The target is a tail assembly chaperone.

Target sequence: MAKLELDGREFDFNRVSTQDALKVKSAMMILANEKSSMQDYEKANQVLDDLAFKYLKVKNSDGNWLENIDEYAFSALFENEMAGIEIVAKFQERLKGFLNALPSFQTAEAKARLEK

Starting minibinder: SIRFVESLLRNLYMLKNILEDGKMDEEDVGLLLRTAKELKRVATSEKAKEELQEYIDILSKNIKNIPPETLKKIIDAQLEIADKQPAAEKAAS

Here is the predicted structure of the unmutated complex.
């Protein structure tokens, strides 16, 4: 199996709860909607950032998985400022199949889910 | 504004990964269209703005029937333009 790796460091994601997967879907719908405000766009991206790091695990040198790594601790692991962006992008991609099975939402409903 | 350009880059990297692993659906193409429009608004080069408008036109006409080779070119072109924006924004701020 291909491992997820960035800058020589192995990473993966824990299984995402259904509730959080719905928030990811809602955020992605807002991102794809050209009529959403810039404030909604930035909020949706912040939700994706927060959830990606919530589920992220990174393998340490001892071969153990470190979990619940905040964005600051994550930035200290990598010299590449784009590393956080690549991790969040991979999080969204890994959820893609599951998210396609979720019900469609209207934009108003998607915004309500993010605000809960 | 730094978080805005980072958000554009994140979305483009996600789309690149999705296309490399399979194919983009209509929602994915919609996001690629959104990133092109937002990048056009902030780009400083008139040549970049014209290039992005061409991509906007392509993506808008037929969201379902765009060849994967064309999608890859549009993603890579937007990534190249967007990578120049973070450095310019940091220097400008």

Every structure and outcome here comes from computation, and none has been measured at the bench.

## Met14Ser and Lys37Glu

Q: What happens when the binder takes Met14Ser in helix 1 and Lys37Glu in helix 2?

A: The pair is predicted to be strongly deleterious relative to the start, and no reliable complex emerges. Met14 originally rests against the target's Met28, Ala89 and Gln92, while Lys37 forms a salt bridge with its Glu34. Serine probably strips away packing and glutamate may turn attraction into repulsion, but their effects cannot be separated.

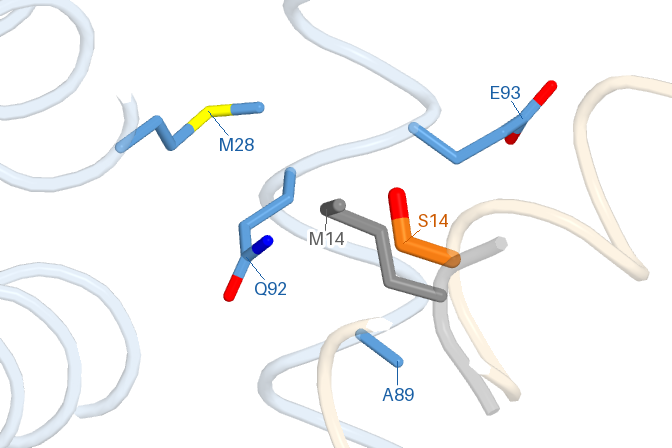
Met14Ser near target Met28, Ala89 and Gln92, with the old side chain gray, the new one orange and target residues blue. Here and below, any dashes link polar atoms that lie close in one sampled model; the text counts only contacts that most of the models share.

## Asp21Lys and Arg34Val

Q: How do Asp21Lys in helix 1 and Arg34Val in helix 2 fare?

A: This mutant is predicted to be deleterious, and its placement is uncertain. Lysine might relieve the repulsion between Asp21 and target Glu93. Valine, however, cannot reproduce Arg34's hydrogen bonds to the target's Ser36 and Asn33 backbone, which may outweigh any gain.

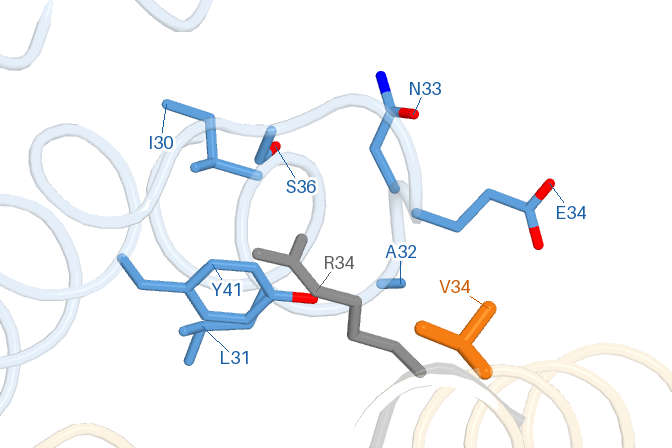
Arg34Val beside target Asn33, Ser36 and Tyr41.

## Asn11Tyr

Q: What does Asn11Tyr do in helix 1?

A: It is predicted to be strongly deleterious, leaving no convincing binding mode. Asn11 hydrogen-bonds to target Tyr41, and a bulky ring may fit poorly where that small amide sits.

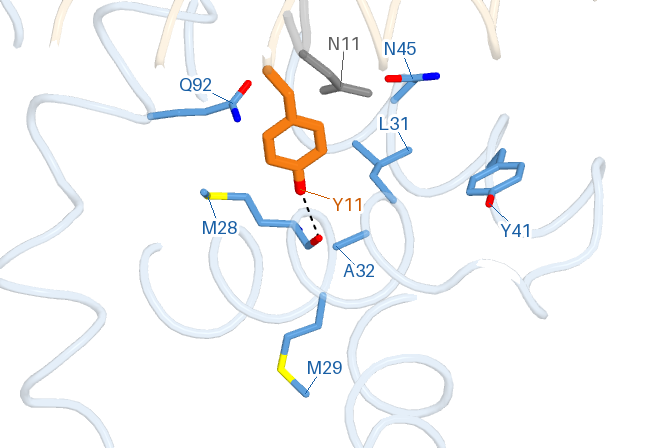
Asn11Tyr among target Leu31, Tyr41 and Asn45.

## Arg10Tyr

Q: And Arg10Tyr, one position earlier?

A: Here too the prediction is strongly deleterious, with no dependable structure for the complex. Arg10 pairs with the target's Asp49, hydrogen-bonds to its Asn45 and lies against its Ile85 and Val88. Tyrosine lacks the positive charge and flexible stem that seem to suit this mixed surface.

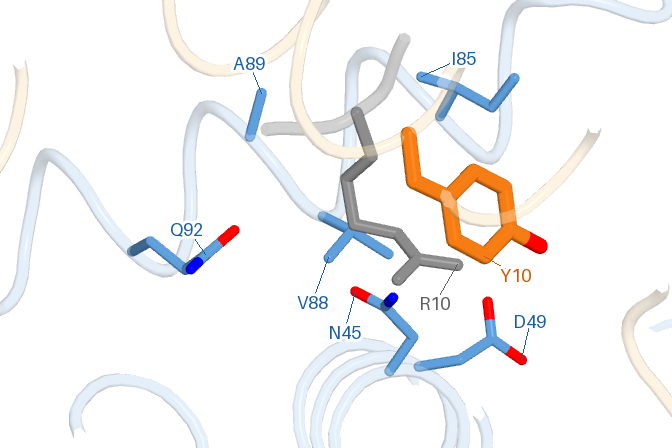
Arg10Tyr with target Asn45, Asp49, Ile85 and Val88.

## Glu27Met and Leu59Ile

Q: What comes of Glu27Met in helix 2 with Leu59Ile in helix 3?

A: Together they are predicted to be beneficial, and this mutant replaces the start as the current lead. Position 27 gives up a salt bridge to target Lys25 but now touches target Met28 as well as Met29. A nonpolar side chain plausibly suits those methionines. Position 59 has no lasting target contact in either form, though it could contribute through the binder's fold.

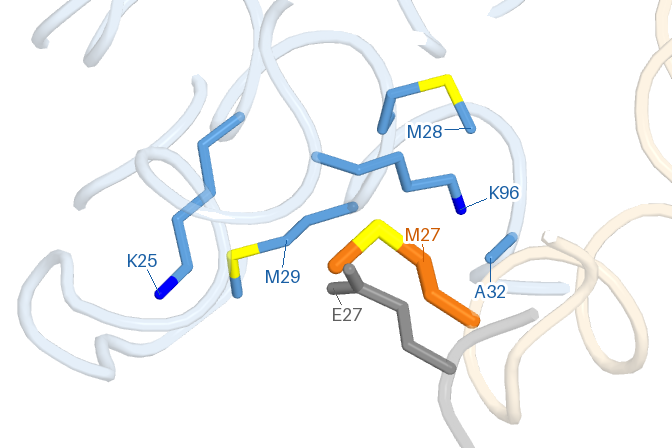
Glu27Met near target Lys25, Met28 and Met29.

## Lys23Gln and Glu38Asp

Q: How does the current lead respond to Lys23Gln in a loop and Glu38Asp in helix 2?

A: The combination is predicted to be deleterious. Position 23 loses a glancing contact with target Lys96. Asp38 grazes target Tyr41, where Glu38 had no consistent partner, while binder Leu8 loses its contact with that ring. Disturbed packing around Tyr41 may be responsible.

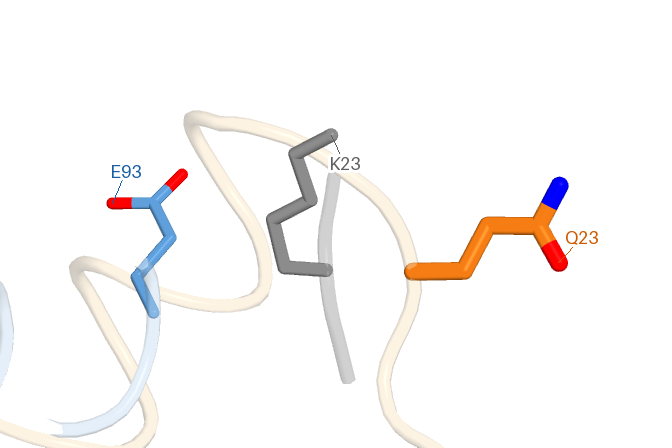
Lys23Gln with target Glu93.

## Arg3Val

Q: What is the effect of Arg3Val, near the start of helix 1?

A: Valine is predicted to be deleterious. Arg3 only brushes target Glu42 and Gln46, and Val3 makes no persistent contact. Such faint contacts explain little, although a positive charge may help near acidic target residues.

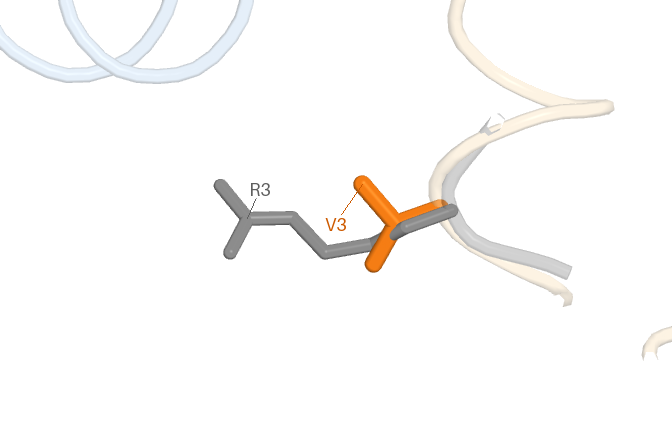
Arg3Val, with the old binder overlaid on the new pose and no target residue close enough to draw.

## Tyr13Val and Arg34His

Q: What about Tyr13Val in helix 1 alongside Arg34His in helix 2?

A: A deleterious effect is predicted. Position 13 shifts from target Met82 to Ile85, Glu86 and Ala89. His34 keeps arginine's hydrogen bond to the target's Asn33 backbone, but bonds to the backbone of its Leu31 instead of Ser36. The cost may lie elsewhere, as binder Asn11 loses its bond to target Asn45 and binder Met14 leaves target Met28.

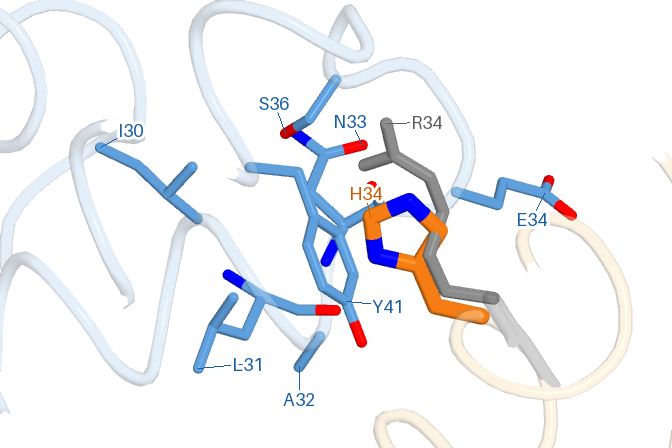
Arg34His beside target Leu31, Asn33, Ser36 and Tyr41.

## Asn11Tyr and Tyr13Trp

Q: How does helix 1 do with both Asn11Tyr and Tyr13Trp?

A: The mutant is predicted to be strongly deleterious. Tyr11 keeps the hydrogen bond to target Asn45 and reaches target Leu31 and Leu48, but drops the bond to Tyr41. Trp13 trades target Met82 for Glu86, and binder Leu8 parts from Tyr41. Given its earlier result alone, Asn11Tyr is a likely contributor.

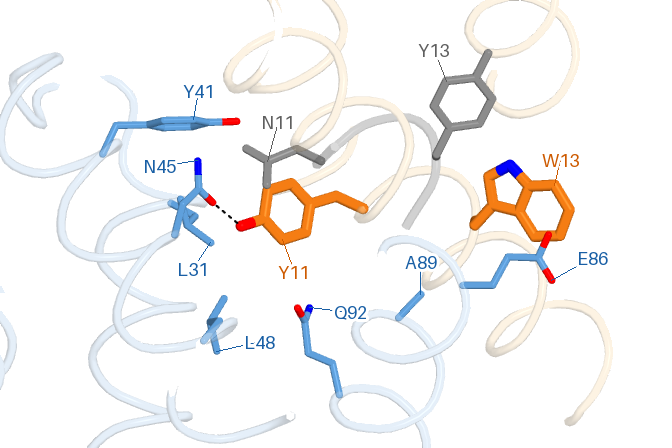
Asn11Tyr and Tyr13Trp with target Leu31, Asn45, Leu48 and Glu86.

## Asp25Ser and Arg34Leu

Q: What follows from Asp25Ser in a loop and Arg34Leu in helix 2?

A: These mutations are predicted to be strongly deleterious, and the binder cannot be placed reliably. Serine cannot maintain Asp25's salt bridge to target Lys96, nor can leucine supply Arg34's hydrogen bonds to the target backbone. Two polar anchors are probably lost at once.

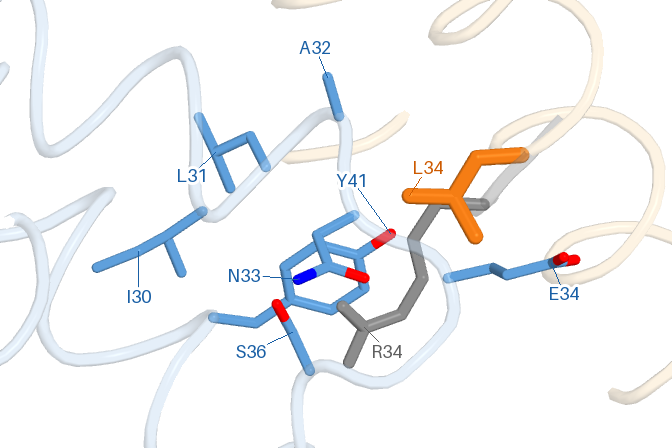
Arg34Leu near target Asn33, Glu34, Ser36 and Tyr41.

## Glu6Lys

Q: What does the charge reversal Glu6Lys do in helix 1?

A: It is predicted to be beneficial and joins the current lead. Glu6 has no regular partner on the target, whereas Lys6 forms a salt bridge with target Glu81 and leans on Ile85. Lysine appears to offer both a complementary charge and a useful nonpolar stem.

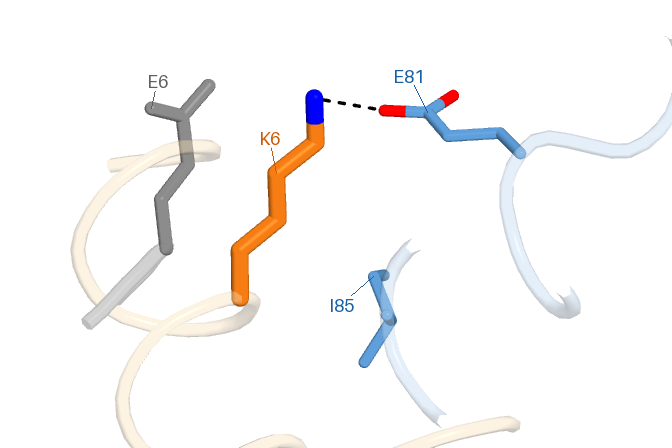
Glu6Lys with target Glu81 and Ile85.

## Asn11Ile and Ile18Asn

Q: What if helix 1 swaps two residues, through Asn11Ile and Ile18Asn?

A: The swap is predicted to be strongly deleterious. Ile11 touches target Leu31 but forfeits the hydrogen bonds to target Tyr41 and Asn45, while position 18 moves from target Glu93 to Lys96. Binder Leu8 again loses Tyr41. This fits a preference for a small polar residue at 11, though Asn18 may share the blame.

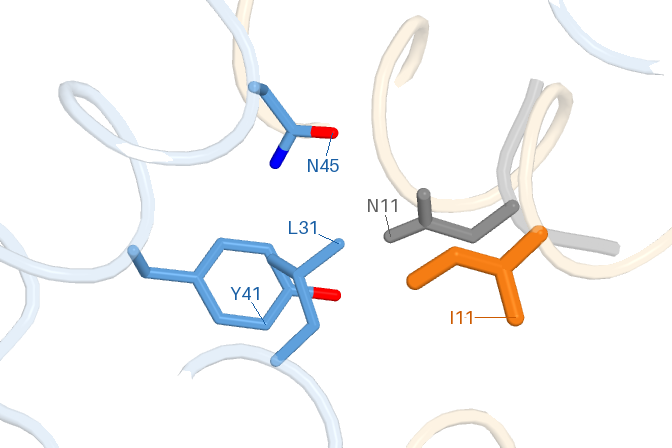
Asn11Ile among target Leu31, Tyr41 and Asn45.

## Arg10Tyr and Asp21Glu

Q: How does Arg10Tyr perform with Asp21Glu, also in helix 1?

A: The predicted outcome is strongly deleterious. Tyr10 still contacts target Ile85 and Val88, but the salt bridge to Asp49 is gone. Glu21 loses the bridge that Asp21 makes to target Lys90 in the current lead, yet stays near the like-charged Glu93. Packing apparently cannot make up for the missing charge pairs.

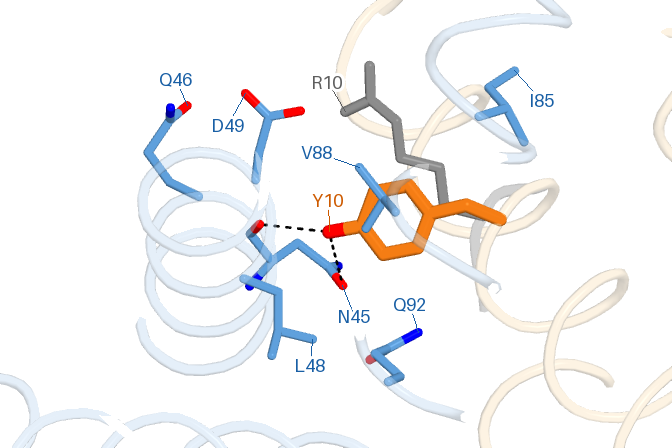
Arg10Tyr beside target Asn45, Asp49, Ile85 and Val88.

## Asn17Asp and Leu31Ile

Q: What happens with Asn17Asp in helix 1 and Leu31Ile in helix 2?

A: This pair is predicted to be strongly beneficial, and both enter the current lead. Asp17 retains contact with target Lys90 and Glu93 and adds a salt bridge to the lysine. Binder Ile31 keeps the target's Leu31 and Ala32 and gains its Met28. Binder Arg10 also picks up hydrogen bonds to target Asn45. These gains seem to outweigh the loss of the links from binder Lys6 to target Glu81 and from binder Asn11 to target Tyr41.

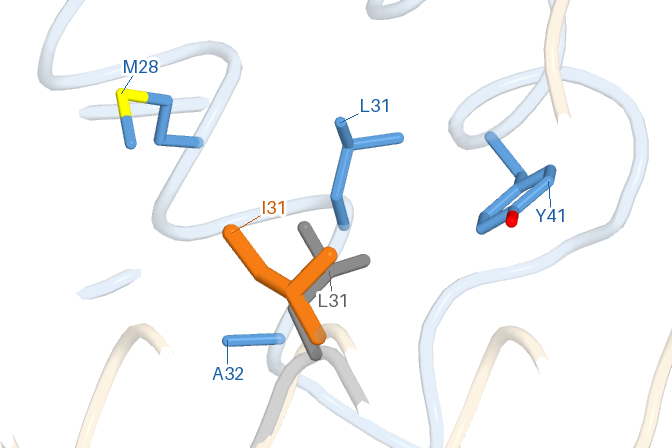
Binder mutation Leu31Ile with target Met28, Leu31 and Ala32.

## Asp17Lys

Q: How does Asp17Lys, reversing that charge in helix 1, compare?

A: Lysine is predicted to be deleterious here. It still lies against target Lys90 and Glu93 but makes no salt bridge with either. Placing a positive charge beside Lys90 is a plausible cost.

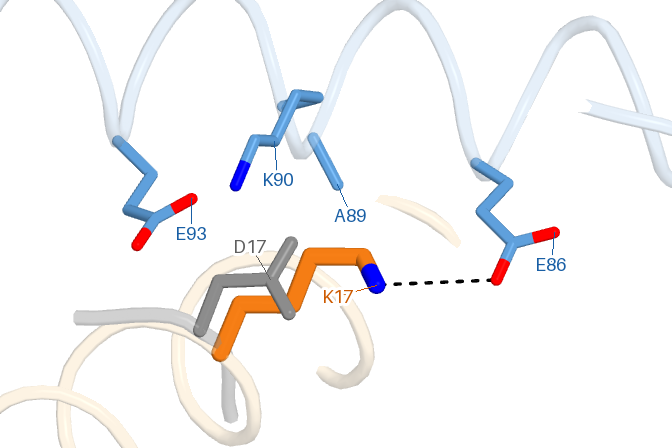
Asp17Lys near target Lys90 and Glu93.

## Ser7Tyr and Asp28Trp

Q: What do Ser7Tyr in helix 1 and Asp28Trp in helix 2 bring?

A: Their joint effect is predicted to be strongly deleterious. Tyr7 stays against target Asn45 and adds a hydrogen bond to Gln46. Trp28 reaches target Met28 but sacrifices the salt bridge to Lys96, and binder Met27 slips off target Met29. The lost charge pair and the added bulk are both suspects.

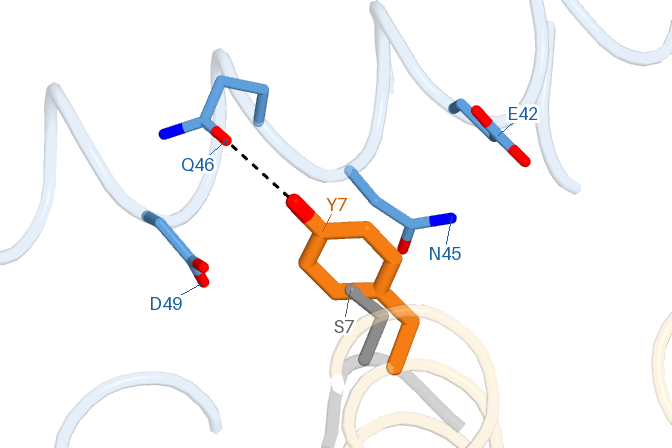
Ser7Tyr with target Asn45 and Gln46.

## Ile18Glu and Glu38Asp

Q: What results from Ile18Glu in helix 1 plus Glu38Asp in helix 2?

A: The two are predicted to be strongly deleterious. Ile18 contacts target Glu93 and Lys96, while Glu18 keeps only Lys96, albeit with a new salt bridge. Glu38 rests on target Tyr41 in the current lead, and the shorter Asp38 scarcely reaches it. An extra charge pair may not repay the lost packing.

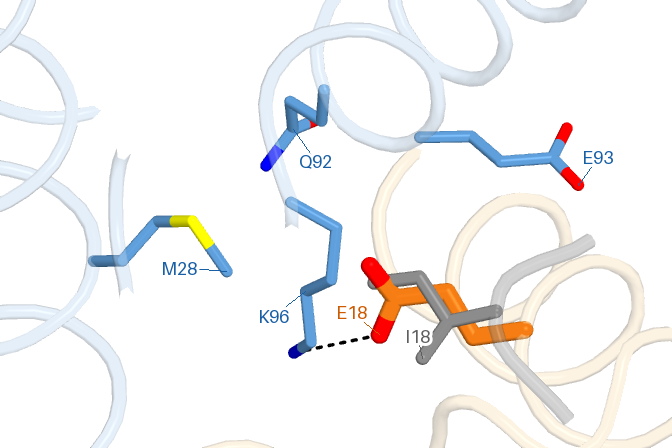
Ile18Glu beside target Glu93 and Lys96.

## Asp17Asn

Q: What if Asp17Asn returns this helix 1 position to its starting residue?

A: Reverting is predicted to be deleterious. Asn17 touches target Lys90 and Glu93 as aspartate does, but without the salt bridge. Because binder Ile31 stays in place, this mutant isolates a contribution from Asp17, most likely its charge.

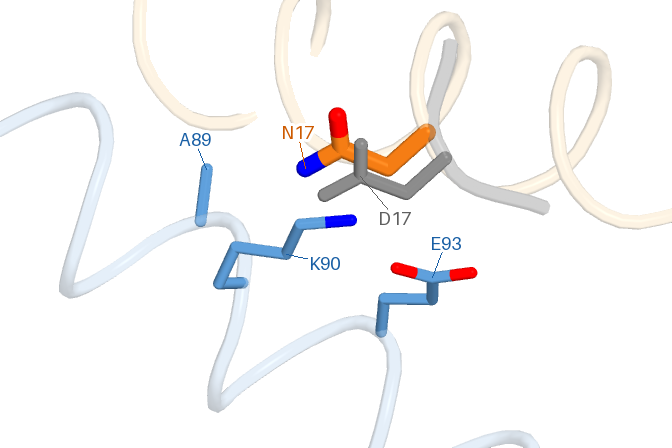
Asp17Asn with target Ala89, Lys90 and Glu93.

## Arg10Thr and Asn11Phe

Q: How do the helix 1 neighbors Arg10Thr and Asn11Phe fare together?

A: They are predicted to be strongly deleterious, with no trustworthy complex to inspect. Arg10 and Asn11 both hydrogen-bond to target Asn45, and Arg10 also pairs with target Asp49. A short threonine and a nonpolar phenylalanine probably cannot sustain that network.

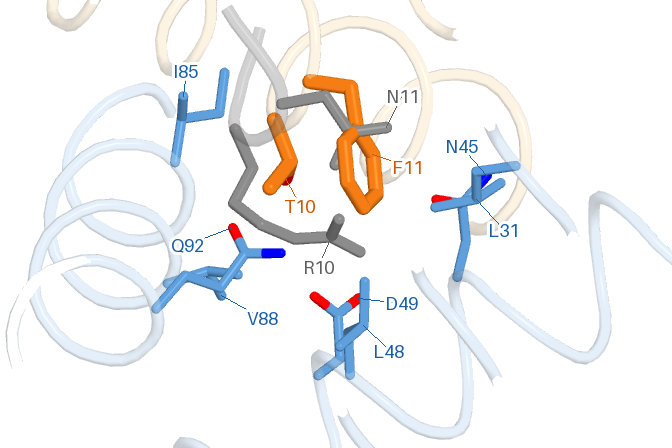
Arg10Thr and Asn11Phe among target Asn45, Leu48, Asp49 and Ile85.

## What this target wants

The best design carries Glu6Lys, Asn17Asp, Glu27Met, Leu31Ile and Leu59Ile. It is predicted to be far better than the start, with a confidently modelled interface.

Final sequence: SIRFVKSLLRNLYMLKDILEDGKMDEMDVGILLRTAKELKRVATSEKAKEELQEYIDIISKNIKNIPPETLKKIIDAQLEIADKQPAAEKAAS

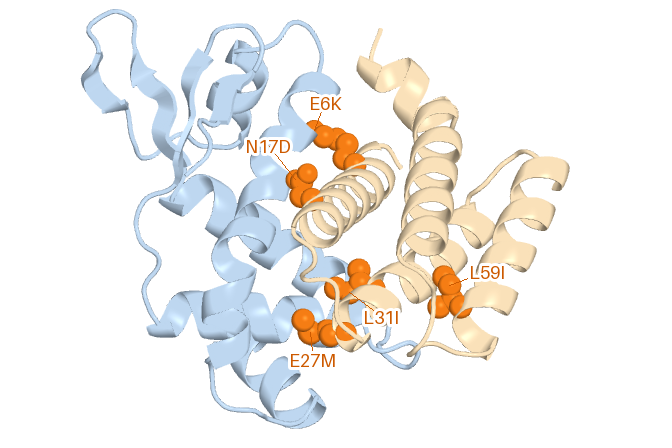
The final complex, with the target pale blue, the binder pale orange and side chains that differ from the start as orange spheres.

The predictions favor an interface carried by binder helices 1 and 2, with a polar center. Position 10 does best as arginine, reaching target Asn45 and Asp49, and position 11 as asparagine, also bonding to Asn45. Arg34 appears to secure the target's loop at Asn33 and Ser36, although it is never mutated alone.

Around that center, they favor complementary charges: aspartate at 17 for target Lys90 and, on less direct evidence, aspartates at 25 and 28 for target Lys96 and lysine at 37 for target Glu34. Lysine is preferred at 6, where it ends up against target Met82 and Ile85, and arginine at 3, which ends up paired with target Glu71. Nonpolar side chains seem to suit positions 14, 27 and 31 around target Met28, and position 18 against target Glu93 and Lys96, though this evidence comes from paired mutations.

The predictions argue against aromatic or nonpolar replacements for Asn11, against removing the charge at 10 or 17, and tentatively against shortening Glu38 beside target Tyr41. Several poorly ranked mutants gain contacts, so each new interaction is best weighed against those it displaces.